The starting design is a 63-residue minibinder of two helices, set against a bacterial MmcQ/YjbR family DNA-binding protein. Its first helix lies across a hydrophobic patch on the target's helices, bordered by charged residues. All structures and outcomes here are computed predictions, untested by experiment.

Target sequence: MKYEWLDSYLLQKAGSERDFKIEWQWHRYLVRGKMFAAVCTPEAQYQPHNGRTMVILKCDPKLAELFRMEYPDVVPGFYCNKQCWNSVYLDGAVPDEILKDMCDMSYRLVLEKLPKKVQKEILGEEQIG

Starting binder: RLESELEFLRLFVAWLAAQMDEALRTGAPTAVYESIRARYRHMNALYKRVRREVRAERRRNGQ

The predicted pose of the binder on its target:
């Protein structure tokens, strides 16, 4: 896997927890039970992905297609709402900093759906308590 | 090519700016805010450089 930093980068995010969804063979990254990333290797029956490992990340709907146009290894999200989720091939050529930006975006979009008090609890230890 | 890159950068920089505003509004830790700001400054500098190239190309083409 090209991006050896990915697992630790996703886990270092405040409140991030990792689990394994056995039914789909997904390694999921969640904040307060809400998934913001998943790493999977689709089985051969799911063309065109055929054995390529990918990370599935939430994306701002206005930017989702633009990421795909700018980076050939960014494709519509596997098993997810294609307007809000992209997949990134982990054997591809997306620059490290761009993939980090995409991870950050996904985490922030999911975090923003939580009540503001909960967001502050997750993020706010340095400033509140 | 250059114009599509400019549009991508414009929207991505705008998104980063909105995330800084949200971080301030929610009282996020300083480290969180500064991380977003660092990315914003980097991407905004790139945006401005590409924008200058687009504007220069438009002037050469009479636009």
């Amino acid at each position: 896997m090209k991006y050896e930093w990915l697992d630790s980068y996703l886990l270092q995010k405040a409140g991030s927890e990792r689990d394994f969804k056995i039914e789909w063979q997904w390694h999921r990254y969640l904040v307060r039970g809400k998934m913001f990333a998943a790493v999977c290797t689709p089985e051969a029956q799911y063309q065109p992905h055929n054995g390529r490992t990918m990370v599935i990340l939430k994306c701002d709907p206005k930017l989702a297609e633009l990421f795909r146009m700018e980076y050939p290894d960014v494709v519509p999200g596997f098993y997810c709402n294609k307007q809000c989720w992209n997949s990134v091939y982990l054997d591809g050529a997306v620059p490290d900093e761009i993939l980090k930006d995409m991870c950050d975006m996904s985490y922030r979009l999911v975090l923003e759906k939580l009540p503001k008090k909960v967001q502050k609890e997750i993020l706010g230890e340095e400033q509140i308590g | 090519r250059l114009e599509s890159e400019l549009e991508f950068l414009r929207l991505f920089v705008a998104w980063l700016a909105a995330q800084m505003d949200e971080a301030l509004r929610t009282g996020a830790p300083t480290a969180v805010y500064e991380s977003i700001r660092a990315r914003y400054r980097h991407m905004n500098a790139l945006y401005k450089r590409v924008r200058r190239e687009v504007r220069a190309e438009r002037r050469r083409n009479g636009q």

Binder Phe8 rests on target Leu63, Leu66, Phe67 and Glu70, and binder Phe12 on target Leu63, Phe67, Asp101 and Met105. Binder Leu11 meets target Leu63, while binder Trp15 spans target Asp60, Leu63, Met105 and Arg108. Farther along, binder Gln19 lies against target Arg108 and hydrogen-bonds to target Glu112, and Pro29 in the binder's loop touches target Leu123. From the second helix, binder Arg39 forms a salt bridge with target Asp101.

Each step applies its swaps to the baseline, the best binder so far.

## Step 1: positions 5 and 8

Compared with the starting design, p.Glu5His/p.Phe8Lys produces looser predicted binding. Binder Glu5 only grazes target Glu70, whereas binder Phe8 covers hydrophobic target side chains. The variant cannot be placed reliably. Putting a charge where the ring was is the likelier cause, though the swaps are not separated.

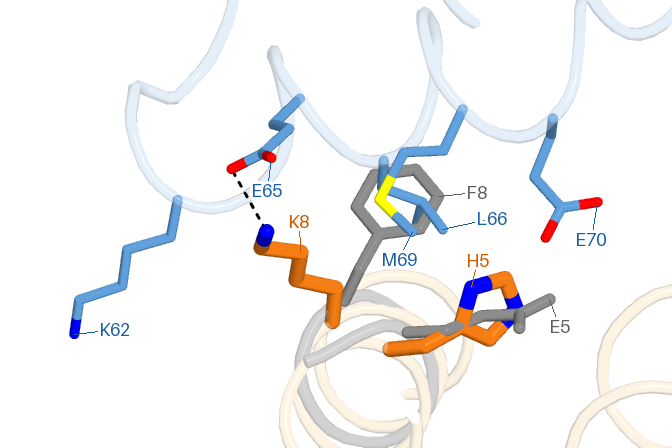
The p.Glu5His/p.Phe8Lys swaps, with the old binder laid onto the new pose, show old side chains in gray, new ones in orange and target residues, including Leu66 and Glu70, in blue. These views use one predicted model apiece and draw its polar contacts as dashes; only those that persist from model to model count as bonds in the text.

## Step 2: positions 31 and 46

Per the model, p.Ala31Glu/p.Leu46Lys probably boosts affinity for the target. Both positions lie on the binder's second helix, and neither holds a steady target contact before or after, so the contacts do not explain the gain. Both swaps carry forward into the new baseline.

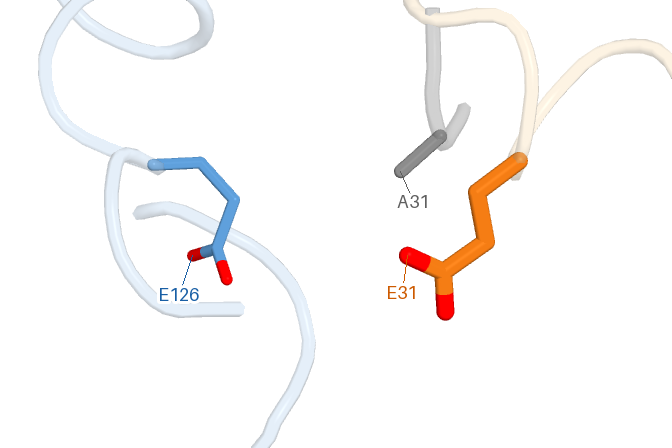
The p.Ala31Glu swap is shown with target Glu126.

## Step 3: positions 12 and 19

In the p.Phe12Ile/p.Gln19Asp variant, the modelled bond with the target is far weaker than in the baseline, and no dependable pose emerges. Isoleucine is hydrophobic but may lack the reach of binder Phe12 between target Phe67 and Met105. Aspartate also shortens the binder side chain lying against target Arg108, so either swap could contribute.

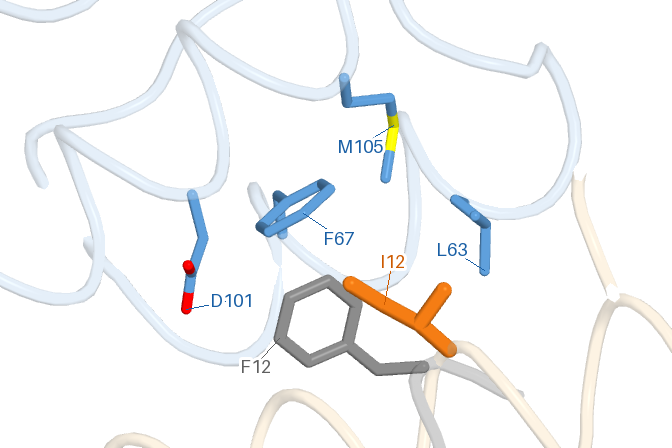
The p.Phe12Ile swap is shown with target Leu63, Phe67, Asp101 and Met105.

## Step 4: positions 11 and 39

Relative to the baseline, p.Leu11Ala/p.Arg39Val greatly weakens the predicted association. Alanine offers less surface than binder Leu11 presents to target Leu63, and valine cannot reproduce the salt bridge from binder Arg39 to target Asp101. Both losses are inferred from chemistry, since the variant's placement is uncertain.

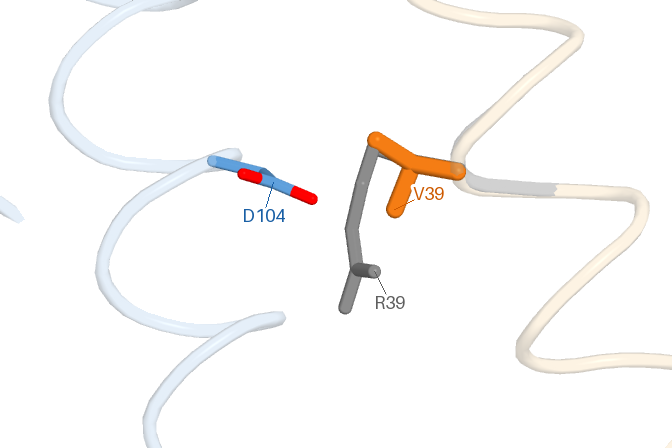
The p.Arg39Val swap appears with target Asp104, the old binder overlaid on the new pose.

## Step 5: positions 11 and 39 again

Set against the baseline, p.Leu11Ile/p.Arg39Val gives much looser computed binding, again without a reliable pose. Isoleucine preserves the bulk of binder Leu11, yet does not rescue the design. Suspicion falls on the loss of binder Arg39, shared with step 4, although isoleucine's different branching may also suit target Leu63 poorly.

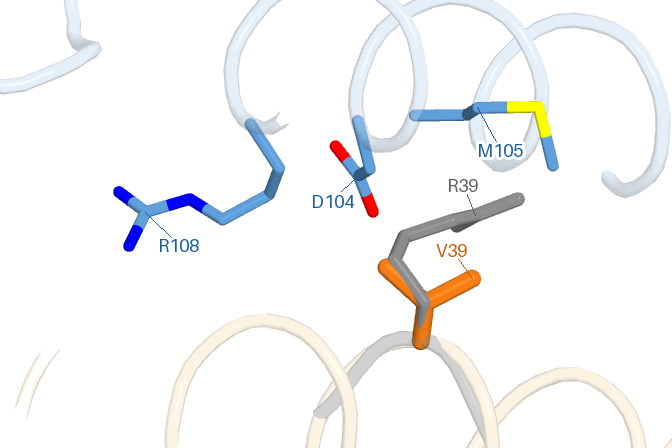
The p.Arg39Val swap appears with target Asp104, Met105 and Arg108, the old binder overlaid on the new pose.

## Step 6: positions 8 and 43

The model suggests that p.Phe8Asn/p.Met43Ile sharply lowers affinity. In the baseline, binder Phe8 contacts target Leu63, Leu66, Phe67, Glu70 and Tyr71, while binder Met43 just brushes target Ile98. The variant finds no convincing placement. Small, polar asparagine seems a poor match for that mostly hydrophobic surface, and isoleucine apparently does not compensate.

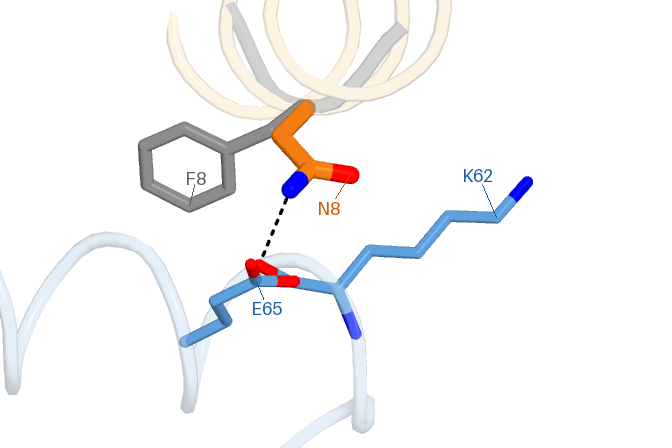
The p.Phe8Asn swap appears with target Lys62 and Glu65, the old binder overlaid on the new pose.

## Step 7: positions 8 and 39

With p.Phe8Tyr/p.Arg39Lys, the bond with the target is predicted to be far weaker than in the baseline. Both swaps look conservative, but the pose becomes uncertain. Tyrosine's hydroxyl may be hard to accommodate where binder Phe8 sits, and lysine keeps the charge of binder Arg39 without the reach and forked head that suit target Asp101.

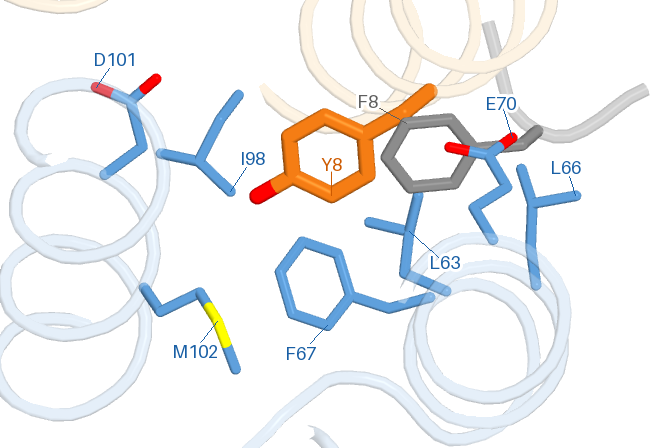
The p.Phe8Tyr swap is drawn with target residues including Leu63, Leu66, Phe67 and Ile98.

## Step 8: positions 5 and 7

Relative to the baseline, p.Glu5Asn/p.Glu7Val leaves the computed association about the same. Binder Asn5 still packs against and hydrogen-bonds to target Glu70, without placing a negative charge beside it. Binder Val7, however, keeps little of the glutamate's contact with target Leu66. The effects may cancel or both be small, and neither swap is kept.

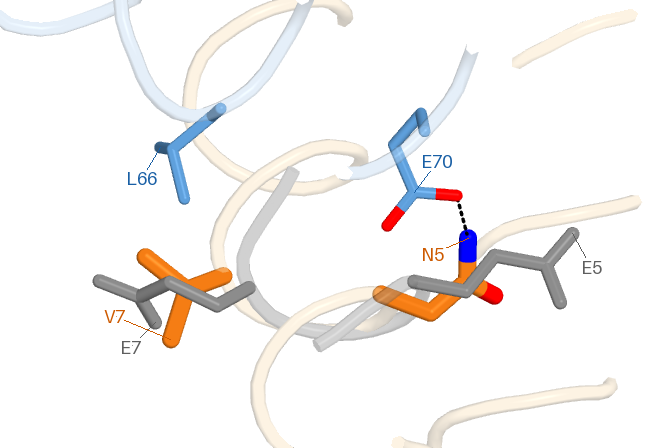
The p.Glu5Asn/p.Glu7Val swaps are shown with target Leu66 and Glu70.

## Step 9: positions 15 and 19

Compared with the baseline, p.Trp15Phe/p.Gln19Trp produces far looser predicted binding. Before the swaps, binder Trp15 lies on target Leu63 and Met105, and binder Gln19 on target Arg108. Afterward there is no trustworthy pose. The smaller ring may cover the patch less well, or the bulky newcomer one turn along may fit badly.

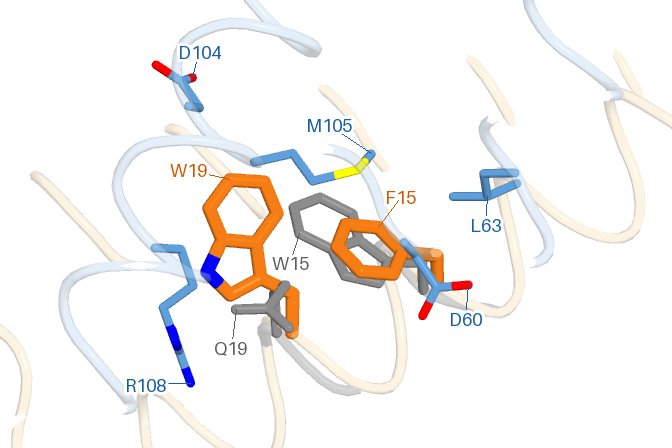
The p.Trp15Phe/p.Gln19Trp swaps are drawn with target residues including Leu63, Met105 and Arg108.

## Step 10: positions 19 and 32

Per the model, p.Gln19Phe/p.Val32Asp probably makes little difference to affinity. Binder Phe19 retains the contact with target Arg108 and adds target Asp104, while binder position 32 has no lasting contact in either form. Position 19 can evidently hold a ring, but the extra packing brings no net gain in this pair. The baseline stands.

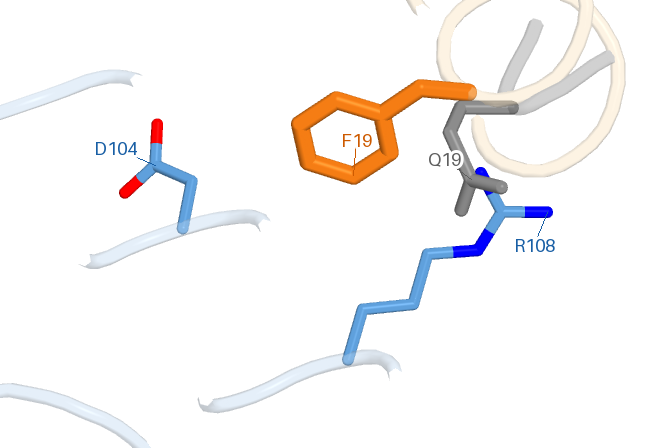
The p.Gln19Phe swap is shown with target Asp104 and Arg108.

## Step 11: positions 15 and 44

In the p.Trp15Tyr/p.Asn44Asp variant, the modelled bond is weaker than in the baseline. Binder Tyr15 keeps target Met105 but loses target Leu63, suggesting that tryptophan's larger ring system is better at spanning the two. Binder position 44 makes no steady contact either way, though an indirect effect remains possible.

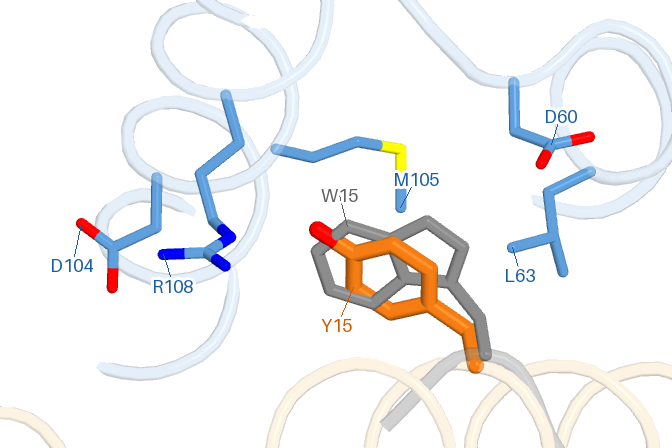
The p.Trp15Tyr swap is drawn with target residues including Leu63 and Met105.

## Step 12: positions 12 and 15

Relative to the baseline, p.Phe12Lys/p.Trp15Tyr severely weakens the predicted association, and the binder has no clear placement. Both original rings contact target Leu63 and Met105. The drop exceeds that of step 11, which shares the tyrosine, pointing to the cost of bringing lysine's charge into the hydrophobic center.

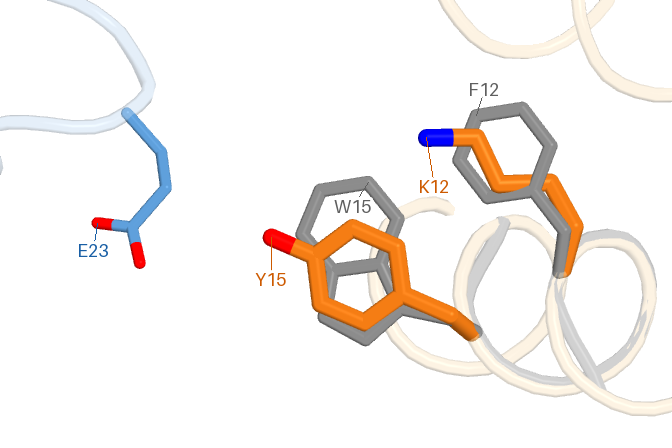
The p.Phe12Lys/p.Trp15Tyr swaps appear with target Glu23, the old binder overlaid on the new pose.

## Step 13: positions 7 and 8

Set against the baseline, p.Glu7Lys/p.Phe8Leu yields looser computed binding. Binder Lys7 meets target Leu66 as the glutamate does. Binder Leu8 holds target Leu66 and Glu70 but gives up target Leu63, Phe67 and Tyr71, and this reduced coverage plausibly explains the decline. Elsewhere, binder Arg39 loses its packing against target Asp101.

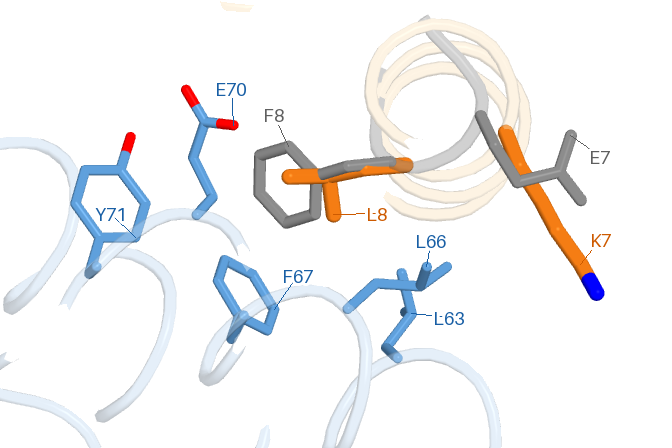
The p.Glu7Lys/p.Phe8Leu swaps are shown with target Leu63, Leu66, Phe67, Glu70 and Tyr71.

## Step 14: positions 19 and 39

According to the model, p.Gln19Asp/p.Arg39Lys probably cuts affinity steeply. The charges look suitable, with aspartate at the position facing target Arg108 and lysine at the one facing target Asp101, yet no reliable pose results. Length and geometry may matter more than charge alone, though neither swap can be singled out.

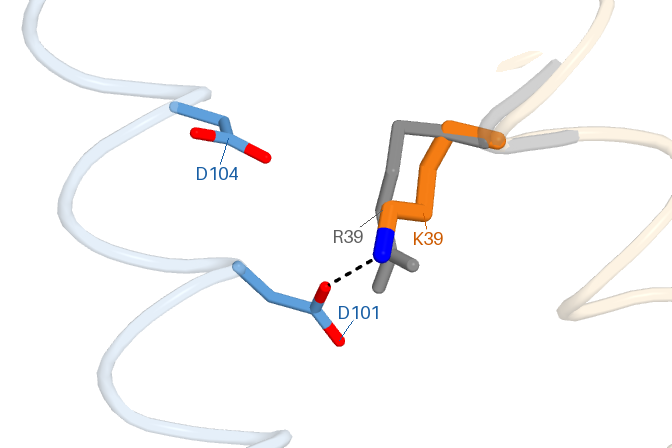
The p.Arg39Lys swap appears with target Asp101 and Asp104, the old binder overlaid on the new pose.

## Step 15: positions 5 and 43

With p.Glu5Asn/p.Met43Phe, the expected bond with the target is weaker than in the baseline. Binder Phe43 settles against target Ile98, which methionine only skims, but binder Asn5 hardly reaches target Glu70. Binder Leu11 and Trp15 gain target Lys62 and Asp104 respectively, while binder Phe12 loses target Leu63. The added bulk may trade central packing for peripheral contacts.

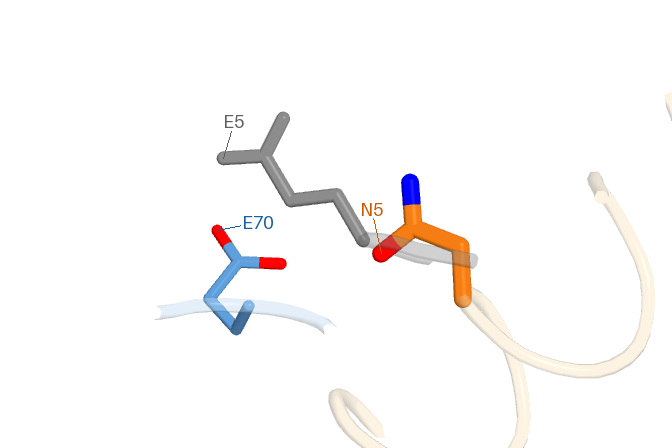
The p.Glu5Asn swap is shown with target Glu70.

## Step 16: positions 12 and 19 again

Relative to the baseline, p.Phe12Arg/p.Gln19Asp greatly weakens the modelled association and leaves the pose unresolved. Arginine's charged tip seems ill suited to target Leu63, Phe67 and Met105, even with target Asp101 nearby. Binder Asp19 also accompanies the large losses in steps 3 and 14, so it may share the blame.

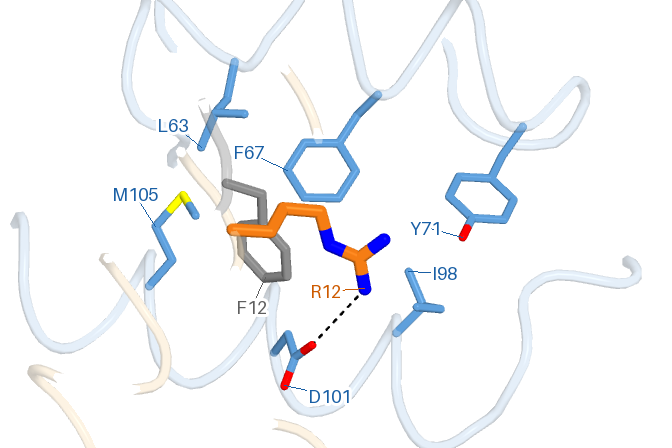
The p.Phe12Arg swap is drawn with target residues including Leu63, Phe67, Asp101 and Met105.

## Step 17: positions 8 and 43 again

Compared with the baseline, p.Phe8Gly/p.Met43Phe produces far tighter predicted binding, and both swaps carry forward. The pose shifts, leaving binder Gly8 in light contact with target Lys62, Leu63 and Leu66. Binder Phe43 now presses on target Glu70, formerly a partner of binder Phe8.

Binder Ser4 gains a hydrogen bond to target Glu65, binder Glu7 meets target Lys62, and binder Glu5 moves its packing from target Glu70 to Met69. Binder Arg39 loses its packing against target Asp101.

In step 15, binder Phe43 accompanies Phe8 in a design that fares worse. Glycine may make room for the new ring and let the helices reseat, while the other replacements at position 8 all retain a side chain and lack Phe43. That cooperation is an inference, as neither swap is tried alone.

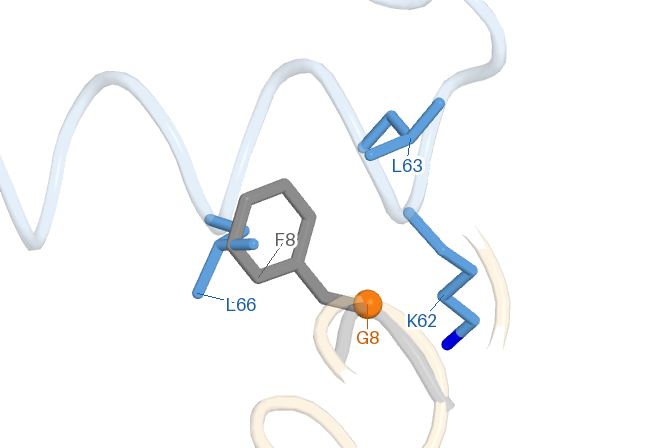
The p.Phe8Gly swap appears with target Lys62, Leu63 and Leu66, the old binder overlaid on the new pose.

## Step 18: positions 1 and 57

Per the model, p.Arg1Asn/p.Glu57Arg probably raises affinity, and both swaps join the baseline. Binder Asn1 brushes target Glu65 and Met69, where arginine has no steady contact. Binder position 57 holds no contact in either form. Such faint changes do little to explain the gain.

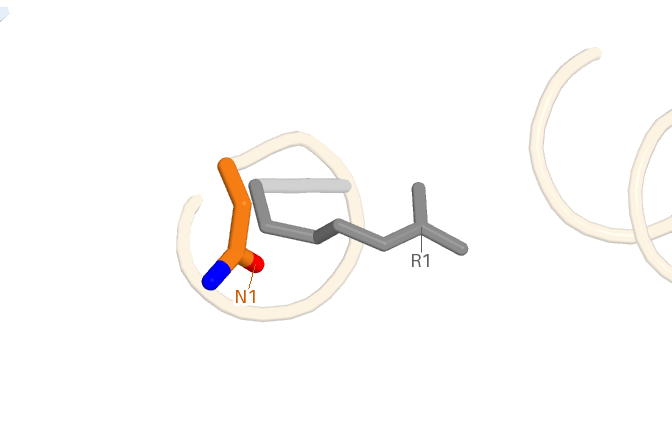
The p.Arg1Asn swap is shown with no target residue close enough to draw.

## Step 19: positions 12 and 19 revisited

In the p.Phe12Lys/p.Gln19Trp variant, the predicted bond is far weaker than in the baseline, with no credible pose. In the baseline, binder Phe12 contacts target Leu63, Leu66, Phe67, Ile98, Asp101 and Met105, whereas binder Gln19 scarcely reaches target Arg108. Replacing so central a ring with a charge is the likelier cause, though tryptophan may add to it.

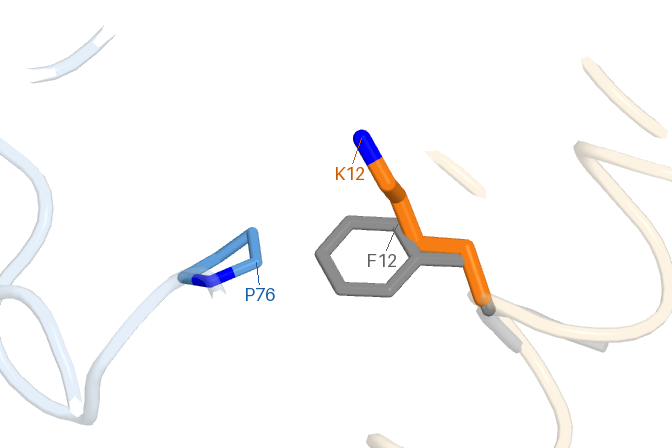
The p.Phe12Lys swap appears with target Pro76, the old binder overlaid on the new pose.

## The best design and what the target favors

The best design is that of step 18, carrying p.Arg1Asn/p.Phe8Gly/p.Ala31Glu/p.Met43Phe/p.Leu46Lys/p.Glu57Arg. It ranks far above the start in predicted binding, and its interface is modelled with confidence.

Final binder: NLESELEGLRLFVAWLAAQMDEALRTGAPTEVYESIRARYRHFNAKYKRVRREVRARRRRNGQ

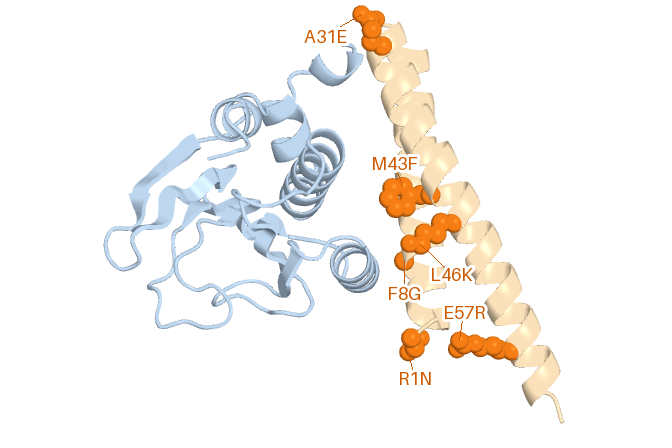
The whole final complex shows the target in pale blue, the binder in pale orange and the side chains that differ from the start as orange spheres.

The predictions favor a hydrophobic center built on binder Phe12, which covers target Leu63, Leu66, Phe67, Ile98 and Met105. Binder Leu9 and Leu11 flank it on target Leu66 and Leu63 respectively, and the broad ring of binder Trp15 lies on target Asp104, Met105 and Arg108. Binder Gly8 and Phe43 are favored as a pair, with the ring on target Glu70 and Ile98.

At the acidic rim, the predictions favor long, positive side chains. Binder Arg39 forms salt bridges with target Glu97 and Asp101, and binder Lys46, without a steady contact when introduced, now forms one with target Glu70. Binder Ser4 adds its hydrogen bond to target Glu65.

The predictions argue against replacing binder Phe12, especially with a charge, shrinking Trp15, exchanging Arg39 even for lysine, or giving up Phe8 without the Gly8 and Phe43 pairing. Binder position 19 tolerates phenylalanine, while aspartate and tryptophan there occur only in much poorer variants. Every swap comes with a partner, so these cautions rest on recurring patterns and do not measure the effect of any single residue.